Fitting a Minibinder to a Fungal Cyanovirin-N Domain

A protein surface built from strands and loops poses two chemical problems at once. Its nonpolar side chains need covering, while any polar group that loses contact with water needs a new hydrogen-bond partner. The target here, a cyanovirin-N domain-containing protein from Agaricomycetes, presents such a surface to a 92-residue minibinder. All structures and binding outcomes below are computed, and none is measured.

Target sequence: MNVLRVAVSAALLLSNAFAAAVPSIKYCQNPRAVNTDYVGRDKNVLVQYTACDGVATTQIARAIEARQSNNVCGAPYNTSCFTPSGGGPDPNDCHVITDALLYDSQNIGALFTLDPAQNTSLITMTYQSCESFMVNQDNVALTYCRTDWASILDNLAFNCQATQNAHGGLSVATDQEWFIQVQHS

Starting binder: QRKLPDFIALVQKNGNFTLLQVWPPDPDNPDYVDVTVLFNKGNVVELEDSLEVKSDKKDEFIELMLEAIEELETAEEYEEKVEEIAEEVNSR

The predicted pose of the binder on its target:
């Protein structure tokens, strides 16, 4: 008689049931810019503040009352490069976006917020061949650092485009609350 | 030049993730939207696939993928399912 087999099977079923019982798929559908601006020292980087439809937000455990702790500056993330295929962004164009983030950090403010309640689930920054966007995968406001986005963007451009000839890449928060992508515009 | 995707989903399980994106139609090919799927295991891309879906079947494709994606675990499963659903909706 093997009680361990039954326990393992029950644990697997409970594990699957927990994942299946609460829809965990987070998505952004029909992104649409609700505000557009040009930023950086030279006002040469396009920023679009974007609303999404259809964000599945069934995780209620972190209700709005925990919003003061939703600053995710310094949070851990994993980085992945897309495949080498040519047609990726020019790393120099990506660095212009990095410079705009660093300039705005010093001159506008270190922090920015992606707030679905303010129609900003996604922010896009674009300069010539380079486009980077950040997605808030949570249903509540999320605050980040312009310098952290700048660091991720430089790292992706160096490690993905310049070193591997990849056509872009992304950094995904280890808790899945957000990700930042870089791609050809 | 591509703009933002019309649909973005990133699903993470056990340190692996899948990125599914549906793009707006290219003006030069307006009857189809591009679909891209990336499956990452650890820090290695195991799958990056791109295919076309009829523009007027985009929402059907998205709905069917959302229903299927929670049970997929390997690059091969993602590739087969994406292609299966794309062919199904394109044939209607």
């Amino acid at each position: 008689m093997n009680v361990l087999r039954v326990a393992v099977s029950a644990a697997l079923l409970l594990s699957n049931a927990f994942a299946a019982a609460v829809p965990s798929i987070k998505y952004c559908q029909n992104p649409r810019a609700v505000n557009t601006d040009y930023v950086g020292r030279d006002k040469n980087v396009l920023v679009q503040y974007t609303a999404c439809d259809g964000v599945a937000t069934t995780q209620i455990a972190r209700a709005i009352e925990a919003r003061q702790s939703n600053n995710v500056c310094g949070a851990p993330y994993n980085t992945s490069c897309f495949t080498p295929s040519g047609g990726g962004p020019d790393p120099n164009d990506c660095h212009v976006i990095t410079d705009a983030l660093l300039y705005d950090s010093q001159n506008i403010g270190a922090l920015f917020t992606l707030d679905p309640a303010q129609n900003t689930s996604l922010i896009t920054m674009t300069y010539q061949s380079c486009e980077s966007f950040m997605v808030n995968q949570d249903n509540v406001a999320l605050t980040y650092c312009r310098t952290d986005w700048a660091s991720i963007l430089d790292n992706l451009a160096f490690n993905c485009q310049a070193t591997q000839n990849a056509h872009g890449g992304l950094s995904v928060a280890t808790d899945q609350e957000w990700f930042i992508q870089v791609q050809h515009s | 030049q591509r703009k933002l995707p019309d649909f973005i989903a990133l699903v993470q399980k056990n340190g692996n993730f899948t990125l599914l994106q549906v793009w707006p139609p290219d003006p030069d090919n307006p009857d189809y939207v591009d679909v891209t799927v990336l499956f990452n295991k650890g820090n290695v891309v195991e799958l990056e696939d791109s295919l076309e879906v009829k523009s007027d079947k985009k929402d059907e494709f998205i709905e069917l993928m959302l229903e299927a994606i929670e049970e997929l675990e390997t690059a091969e499963e993602y590739e087969e399912k994406v292609e299966e659903i794309a062919e199904e909706v394109n044939s209607r």

Each step makes substitutions in the running best, initially the starting binder. Residues belong to the binder unless identified as the target's.

Step 1 changes Leu4 to Ile, Phe17 to Tyr, Gln21 to Met and Glu48 to Leu. Leu4 rests against target Pro31, Leu122 and Phe133, and Phe17 against target Ser80, Leu170 and Val172. Gln21 hydrogen-bonds to target Gln181, and Glu48 to target Thr83 and His167. The calculation strongly disfavors the set and finds no reliable binding arrangement. Replacing two hydrogen-bonding side chains with nonpolar ones is a plausible cause.

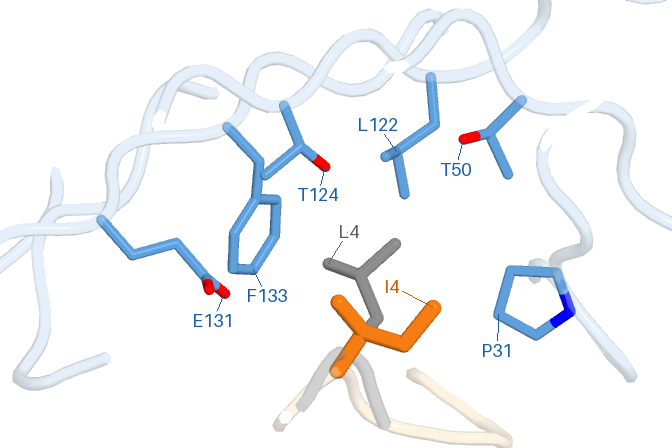
Leu4 to Ile, overlaid on the earlier pose, with the old side chain gray, the new one orange and target residues including Pro31, Leu122 and Phe133 blue. These views use one predicted model apiece and draw its polar contacts as dashes; the description keeps to bonds found in a majority of the models.

Step 2 changes Glu52 to Asn and Val53 to Ile, fourth-strand positions with no lasting target contact. The result is a better predicted binder and becomes the running best. Neither new residue engages the target, so contacts do not explain the gain.

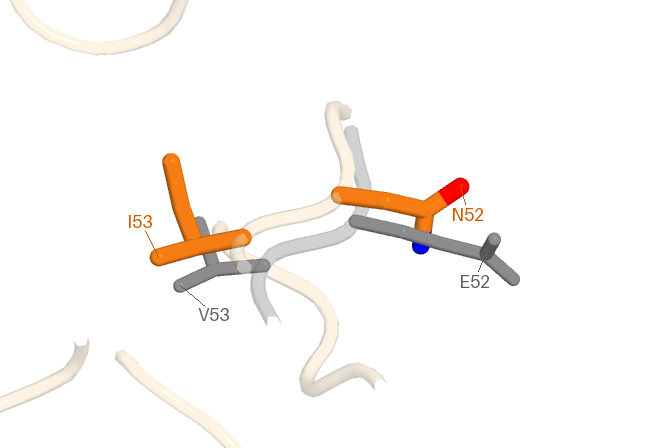
Glu52 to Asn and Val53 to Ile, with no target residue close enough to draw.

Step 3 pairs Trp23 to Tyr with Ile85 to Leu. Trp23, on the second strand, grazes target Gln183, while Ile85, in the second helix, has no steady target partner. The pair is predicted to be tolerated, with about the same standing, and is not kept. Tyr23 makes the same light contact and Leu85 gains none, suggesting that the larger tryptophan ring is dispensable.

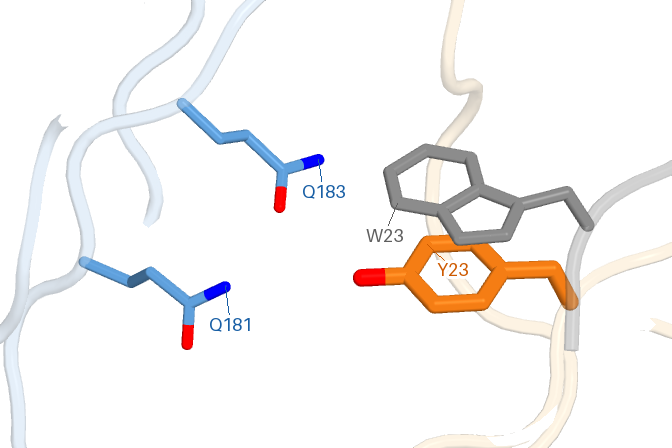
Trp23 to Tyr beside target Gln181 and Gln183.

In step 4, the substitutions are Asp6 to Thr and Asn43 to Thr. Asp6, on the first strand, pairs backbone to backbone with target Asn30, and loop residue Asn43 brushes target Asn78, Thr79 and Ser80. This variant is a poorer predicted binder. Both threonines keep those contacts, leaving the loss unexplained.

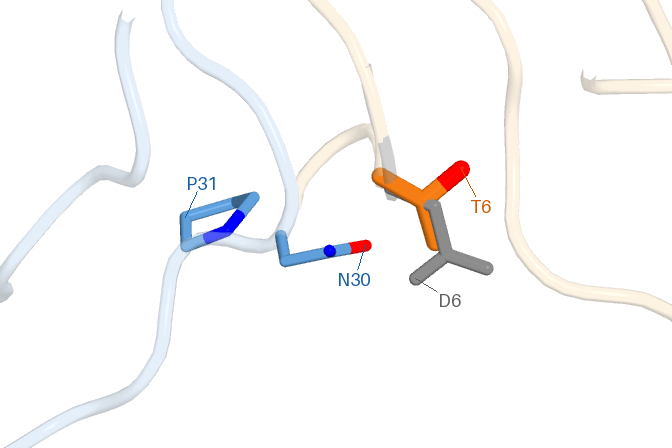
Asp6 to Thr beside target Asn30 and Pro31.

Step 5 changes Lys3 to Ala and Gln21 to Phe. The Lys3 backbone hydrogen-bonds to target Gln183, and Gln21 reaches from the second strand to bond with target Gln181. The pair is predicted to be severely damaging, and the binder's placement becomes uncertain. Alanine can still make a backbone bond, whereas a phenyl ring cannot replace an amide's bonding, so position 21 is the likelier cause.

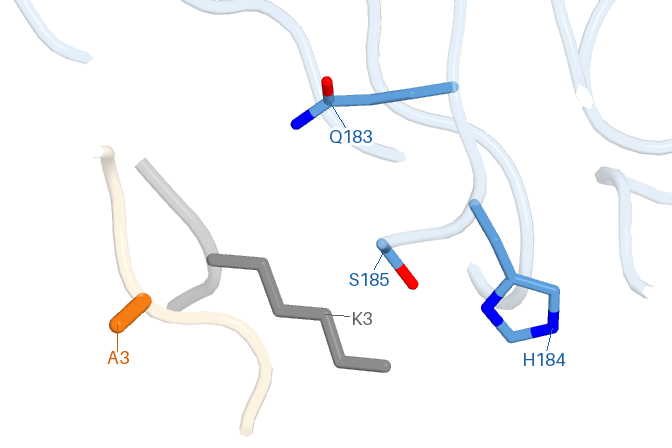
Lys3 to Ala, overlaid on the earlier pose, near target Gln183, His184 and Ser185.

Step 6 makes adjacent first-strand substitutions, Ala9 to Leu and Leu10 to Ala. Ala9 touches target Tyr27, while Leu10 lies against target Val172 and Phe179 and bonds through its backbone to target Gln176. The exchange is strongly disfavored by the calculation. Leu9 adds contact with target Ile25, but Ala10 loses target Val172, keeps Phe179 and shifts its backbone bond to target Gln137. Neighboring strand residues point in opposite directions, so bulk at position 9 probably cannot fill space vacated at 10.

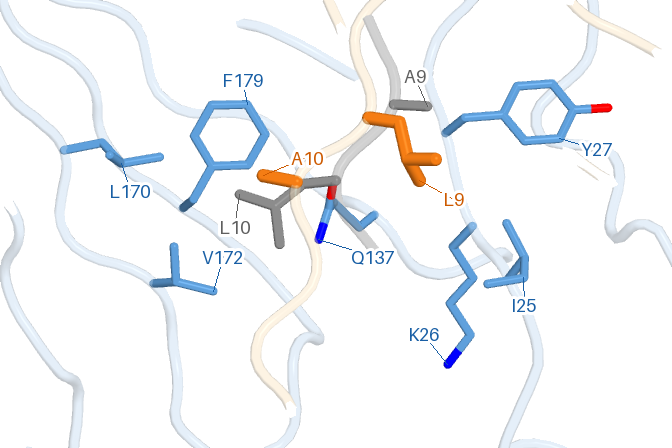
Ala9 to Leu and Leu10 to Ala among target Ile25, Tyr27, Val172 and Phe179.

Step 7 changes Phe17 to Leu and Val45 to Thr. Phe17, on the second strand, covers target Leu170 and Val172, and Val45, on the fourth, skims target Ser80, Cys81 and Thr83. A poorer predicted binder results. Leu17 retains only target Val172, Thr45 grazes only target Cys81, and Ala9 loses target Tyr27. Leucine may cover this nonpolar patch less fully than a ring does.

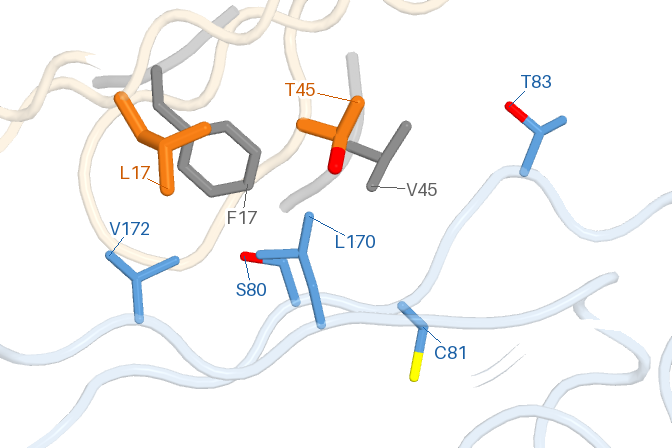
Phe17 to Leu and Val45 to Thr with target Ser80, Cys81, Leu170 and Val172.

Step 8 combines Leu4 to Phe with Phe7 to Lys. Leu4, in the opening loop, contacts target Phe133, and Phe7, on the first strand, lies against target Tyr27 and Gln29. The combination is predicted to be highly damaging, with no dependable complex. Lysine may be a poor replacement for aromatic packing, or the ring at position 4 may crowd its neighbors.

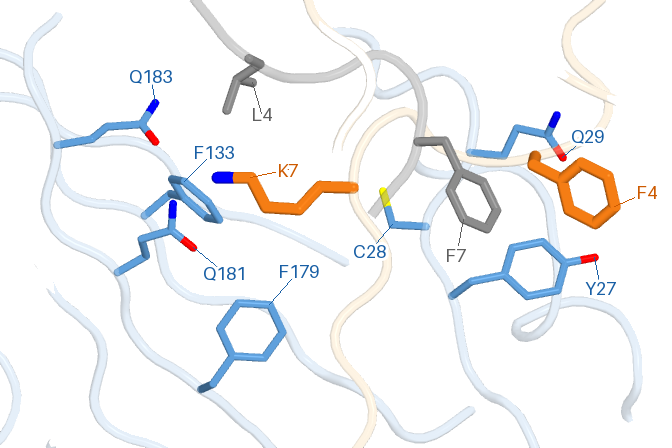
Leu4 to Phe and Phe7 to Lys, overlaid on the earlier pose, near target Tyr27, Gln29 and Phe133.

Step 9 changes Leu10 to Met and Phe17 to Leu. Both original residues touch target Val172, with Leu10 also reaching target Phe179 and Phe17 target Leu170. The calculation strongly disfavors the variant and cannot place it with confidence. Leu17 accompanies a smaller loss in step 7, so flexible methionine may further unsettle their shared patch.

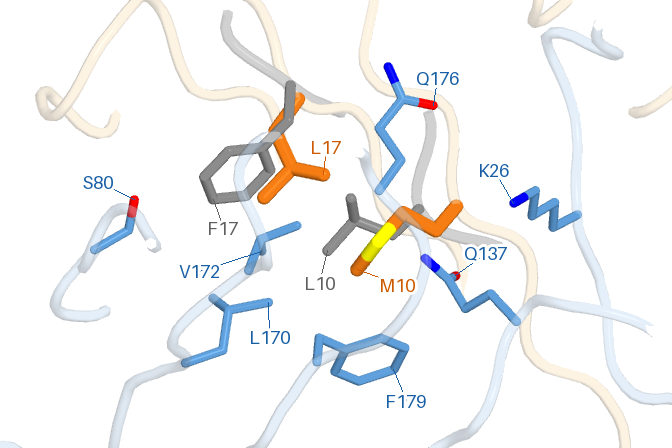
Leu10 to Met and Phe17 to Leu around target Leu170, Val172 and Phe179.

Step 10 brings Asp6 to Glu and Leu19 to Asn. Asp6 makes its backbone bond to target Asn30, and Leu19, on the second strand, lightly touches target Leu170 and Gln181. This is a far poorer predicted binder, without a trustworthy bound position. Asparagine is polar and less suited to strands than leucine, so it might weaken the sheet or its packing.

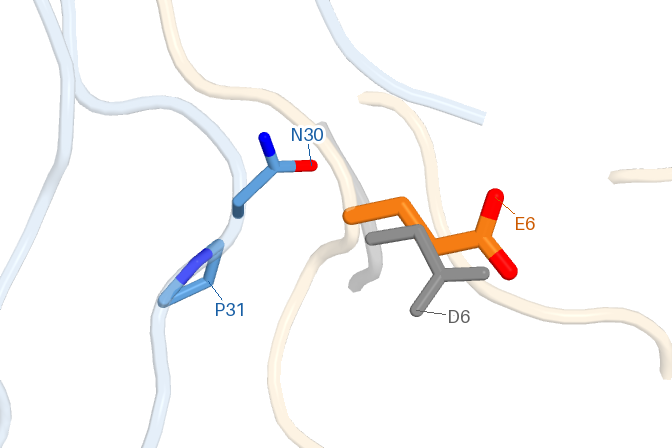
Asp6 to Glu beside target Asn30 and Pro31.

Step 11 changes Ile8 to Tyr and Leu19 to Ser. Ile8 pairs its backbone with target Cys28 and leans on target Phe133, while Leu19 grazes target Leu170 and Gln181. The substitutions are predicted to be very damaging, and no clear interface emerges. Tyrosine may be too large at position 8, and serine may remove useful nonpolar bulk at 19.

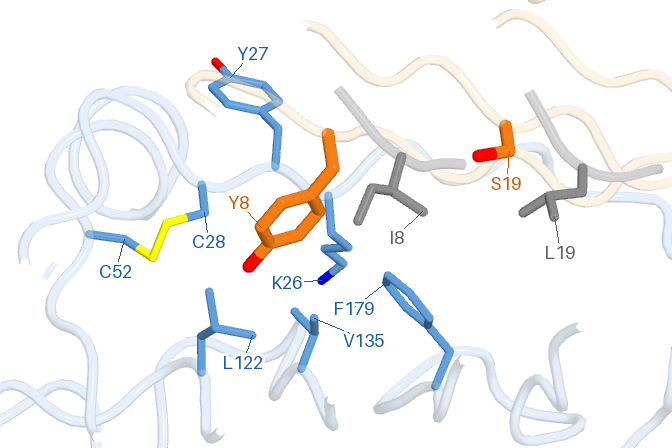
Ile8 to Tyr and Leu19 to Ser near target Tyr27, Cys28, Leu122 and Phe179.

Step 12 introduces four rings: Leu4 to Tyr, Leu19 to Phe, Leu66 to Phe and Glu70 to His. Leu4 meets target Phe133, and Leu19 skims target Leu170 and Gln181. On the first helix, Leu66 covers target Ile25 and Tyr27, while Glu70 touches target Ile25 and bonds to target Ser24. The set is heavily disfavored by the calculation, leaving the binding geometry unresolved. Crowding is possible, but no single ring can be blamed.

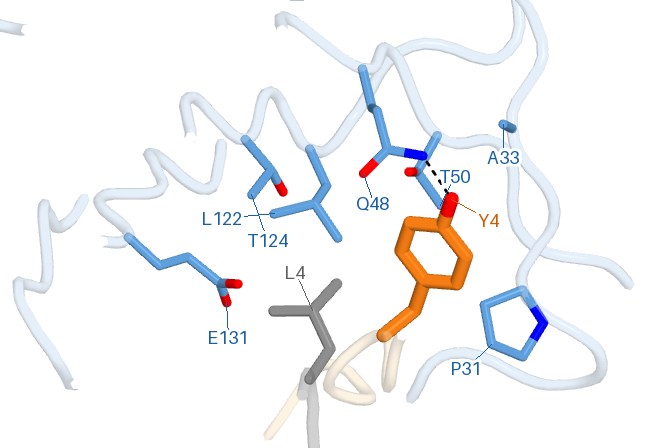
Leu4 to Tyr near target Pro31, Leu122, Thr124 and Glu131.

Step 13 changes Pro5 to Ala, Gly42 to Pro, Asn43 to Phe and Val45 to Asn. Pro5 brushes target Pro31, and the others make glancing contacts between target Asn78 and Thr83. The outcome is a much poorer predicted binder with no settled placement. Proline and glycine strongly influence backbone shape, so altered loops could be responsible.

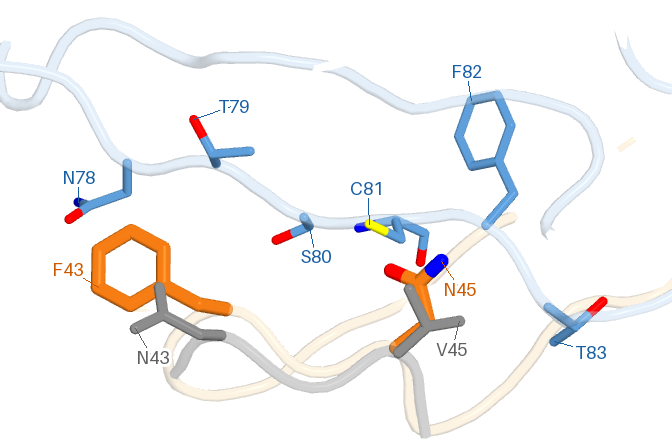
Asn43 to Phe and Val45 to Asn, overlaid on the earlier pose, along target Asn78 through Thr83.

Step 14 pairs Arg2 to Lys with Gln21 to Asn. Arg2, in the opening loop, grazes target Gln48, and Gln21 bonds to target Gln181. These conservative changes are predicted to be severely damaging. Lys2 now brushes target His184 and Ser185, and Asn21 only skims target Gln181. Its amide, on a side chain one carbon shorter, probably cannot reach far enough to bond.

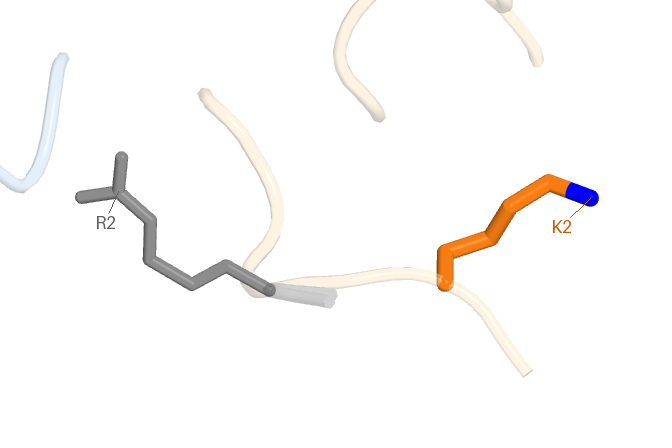
Arg2 to Lys, with the old binder overlaid on the new pose and no target residue close enough to draw.

Step 15 changes Trp23 to Tyr, Leu38 to Val, Asn40 to Ser and Asp49 to His. Trp23 grazes target Gln183. On the third strand, Leu38 contacts target Phe82 and Asn40 bonds to target Ser80, while Asp49, on the fourth, has no steady target contact. The calculation favors this variant, which becomes the running best. Val38 keeps target Phe82, and the other three new residues make no lasting contact. Elsewhere, Gln12 gains a bond to the backbone of target Ala173 and Asn43 settles against target Asn78, although Phe17 loses target Val172. Smaller side chains may let the binder seat differently, but the credit belongs to the group.

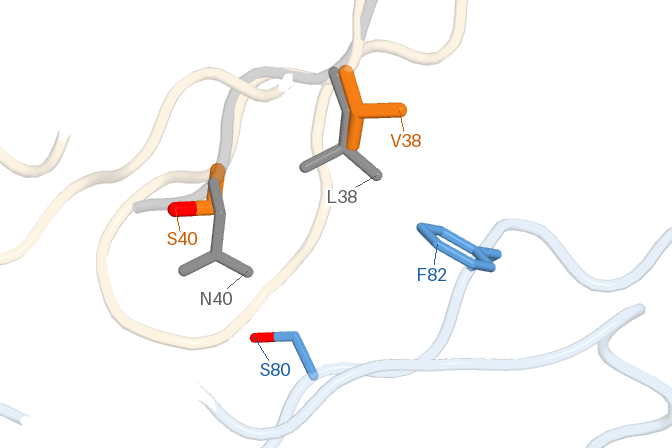
Leu38 to Val and Asn40 to Ser beside target Ser80 and Phe82.

Step 16 changes Gln12 to Thr and Gln21 to Tyr. Gln12, on the first strand, touches target Val172 and Gln176, bonds to the backbone of target Ala173 and Thr174, and bonds through its own backbone to target Gln176. Gln21 bonds to target Gln181. The result is a far poorer predicted binder. Tyr21 still bonds to target Gln181, and Thr12 bonds to target Ser24 and Gln176 but loses target Ala173 and Thr174. Leu10 and Leu19 gain contacts as Glu48 and Leu66 lose packing. The binder seems to shift, with the new contacts failing to repay those lost.

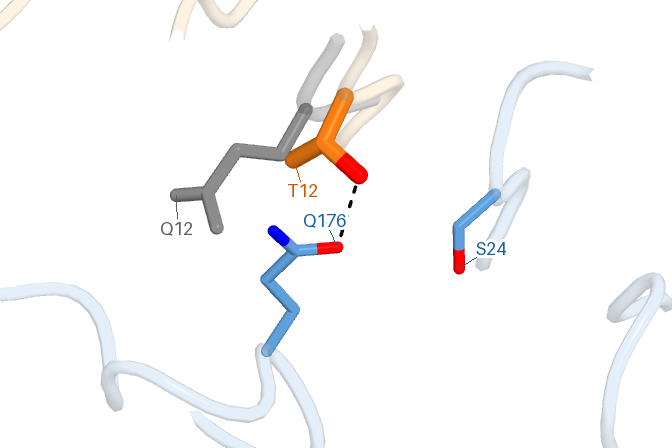
Gln12 to Thr, with the old binder overlaid on the new pose, near target Ser24 and Gln176.

Step 17 changes Gln1 to Tyr, Leu10 to Ile, Gln12 to Lys and Gln21 to Glu. Gln1 brushes target Ser185, Leu10 covers target Val172 and Phe179, Gln12 bonds to target Ala173, Thr174 and Gln176, and Gln21 to target Gln181. The calculation strongly disfavors the set and yields no credible complex. Charges replacing neutral amides may disrupt hydrogen bonding, and isoleucine's different branching may fit less well.

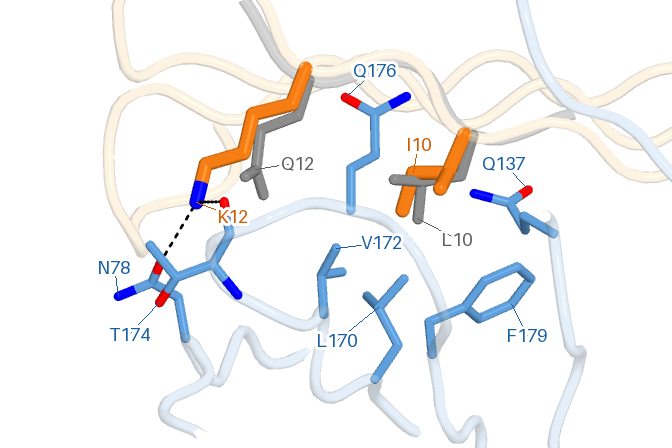
Leu10 to Ile and Gln12 to Lys among target Val172, Thr174, Gln176 and Phe179.

The overall best is the design from step 15, a far better predicted binder than the start, with a confidently modelled interface. It carries Glu52 to Asn and Val53 to Ile, together with Trp23 to Tyr, Leu38 to Val, Asn40 to Ser and Asp49 to His.

Final binder: QRKLPDFIALVQKNGNFTLLQVYPPDPDNPDYVDVTVVFSKGNVVELEHSLNIKSDKKDEFIELMLEAIEELETAEEYEEKVEEIAEEVNSR

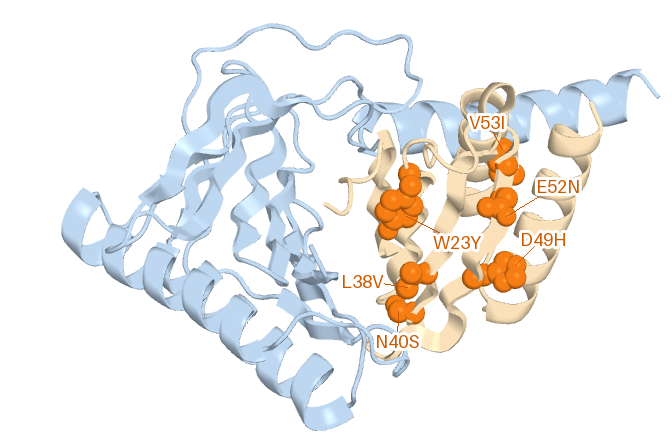
The final complex, with the target pale blue, the binder pale orange and side chains that differ from the start as orange spheres.

For this target, the predictions favor a first strand whose backbone pairs with target Asn30 and Cys28 through positions 6 and 8. Nonpolar side chains surround that pairing: Leu4 and Ile8 at target Phe133, aromatic Phe7 and small Ala9 at target Tyr27, Leu10 at target Val172 and Phe179, and Val11 and Leu66 at target Ile25. Further across the sheet, Phe17 covers target Leu170, while aliphatic Leu19 and Val38 meet target Phe82. The favored polar contacts come from long, neutral glutamines at 12 and 21, and from Glu48 bonding to target Thr83 and His167.

The predictions disfavor variants with rings at 4 or 8, polar residues at 19, or any tested replacement at 10, 12, 17 or 21, although all these changes come with companions. Both computed gains leave the central residues intact and alter positions at the edge of the interface or away from it.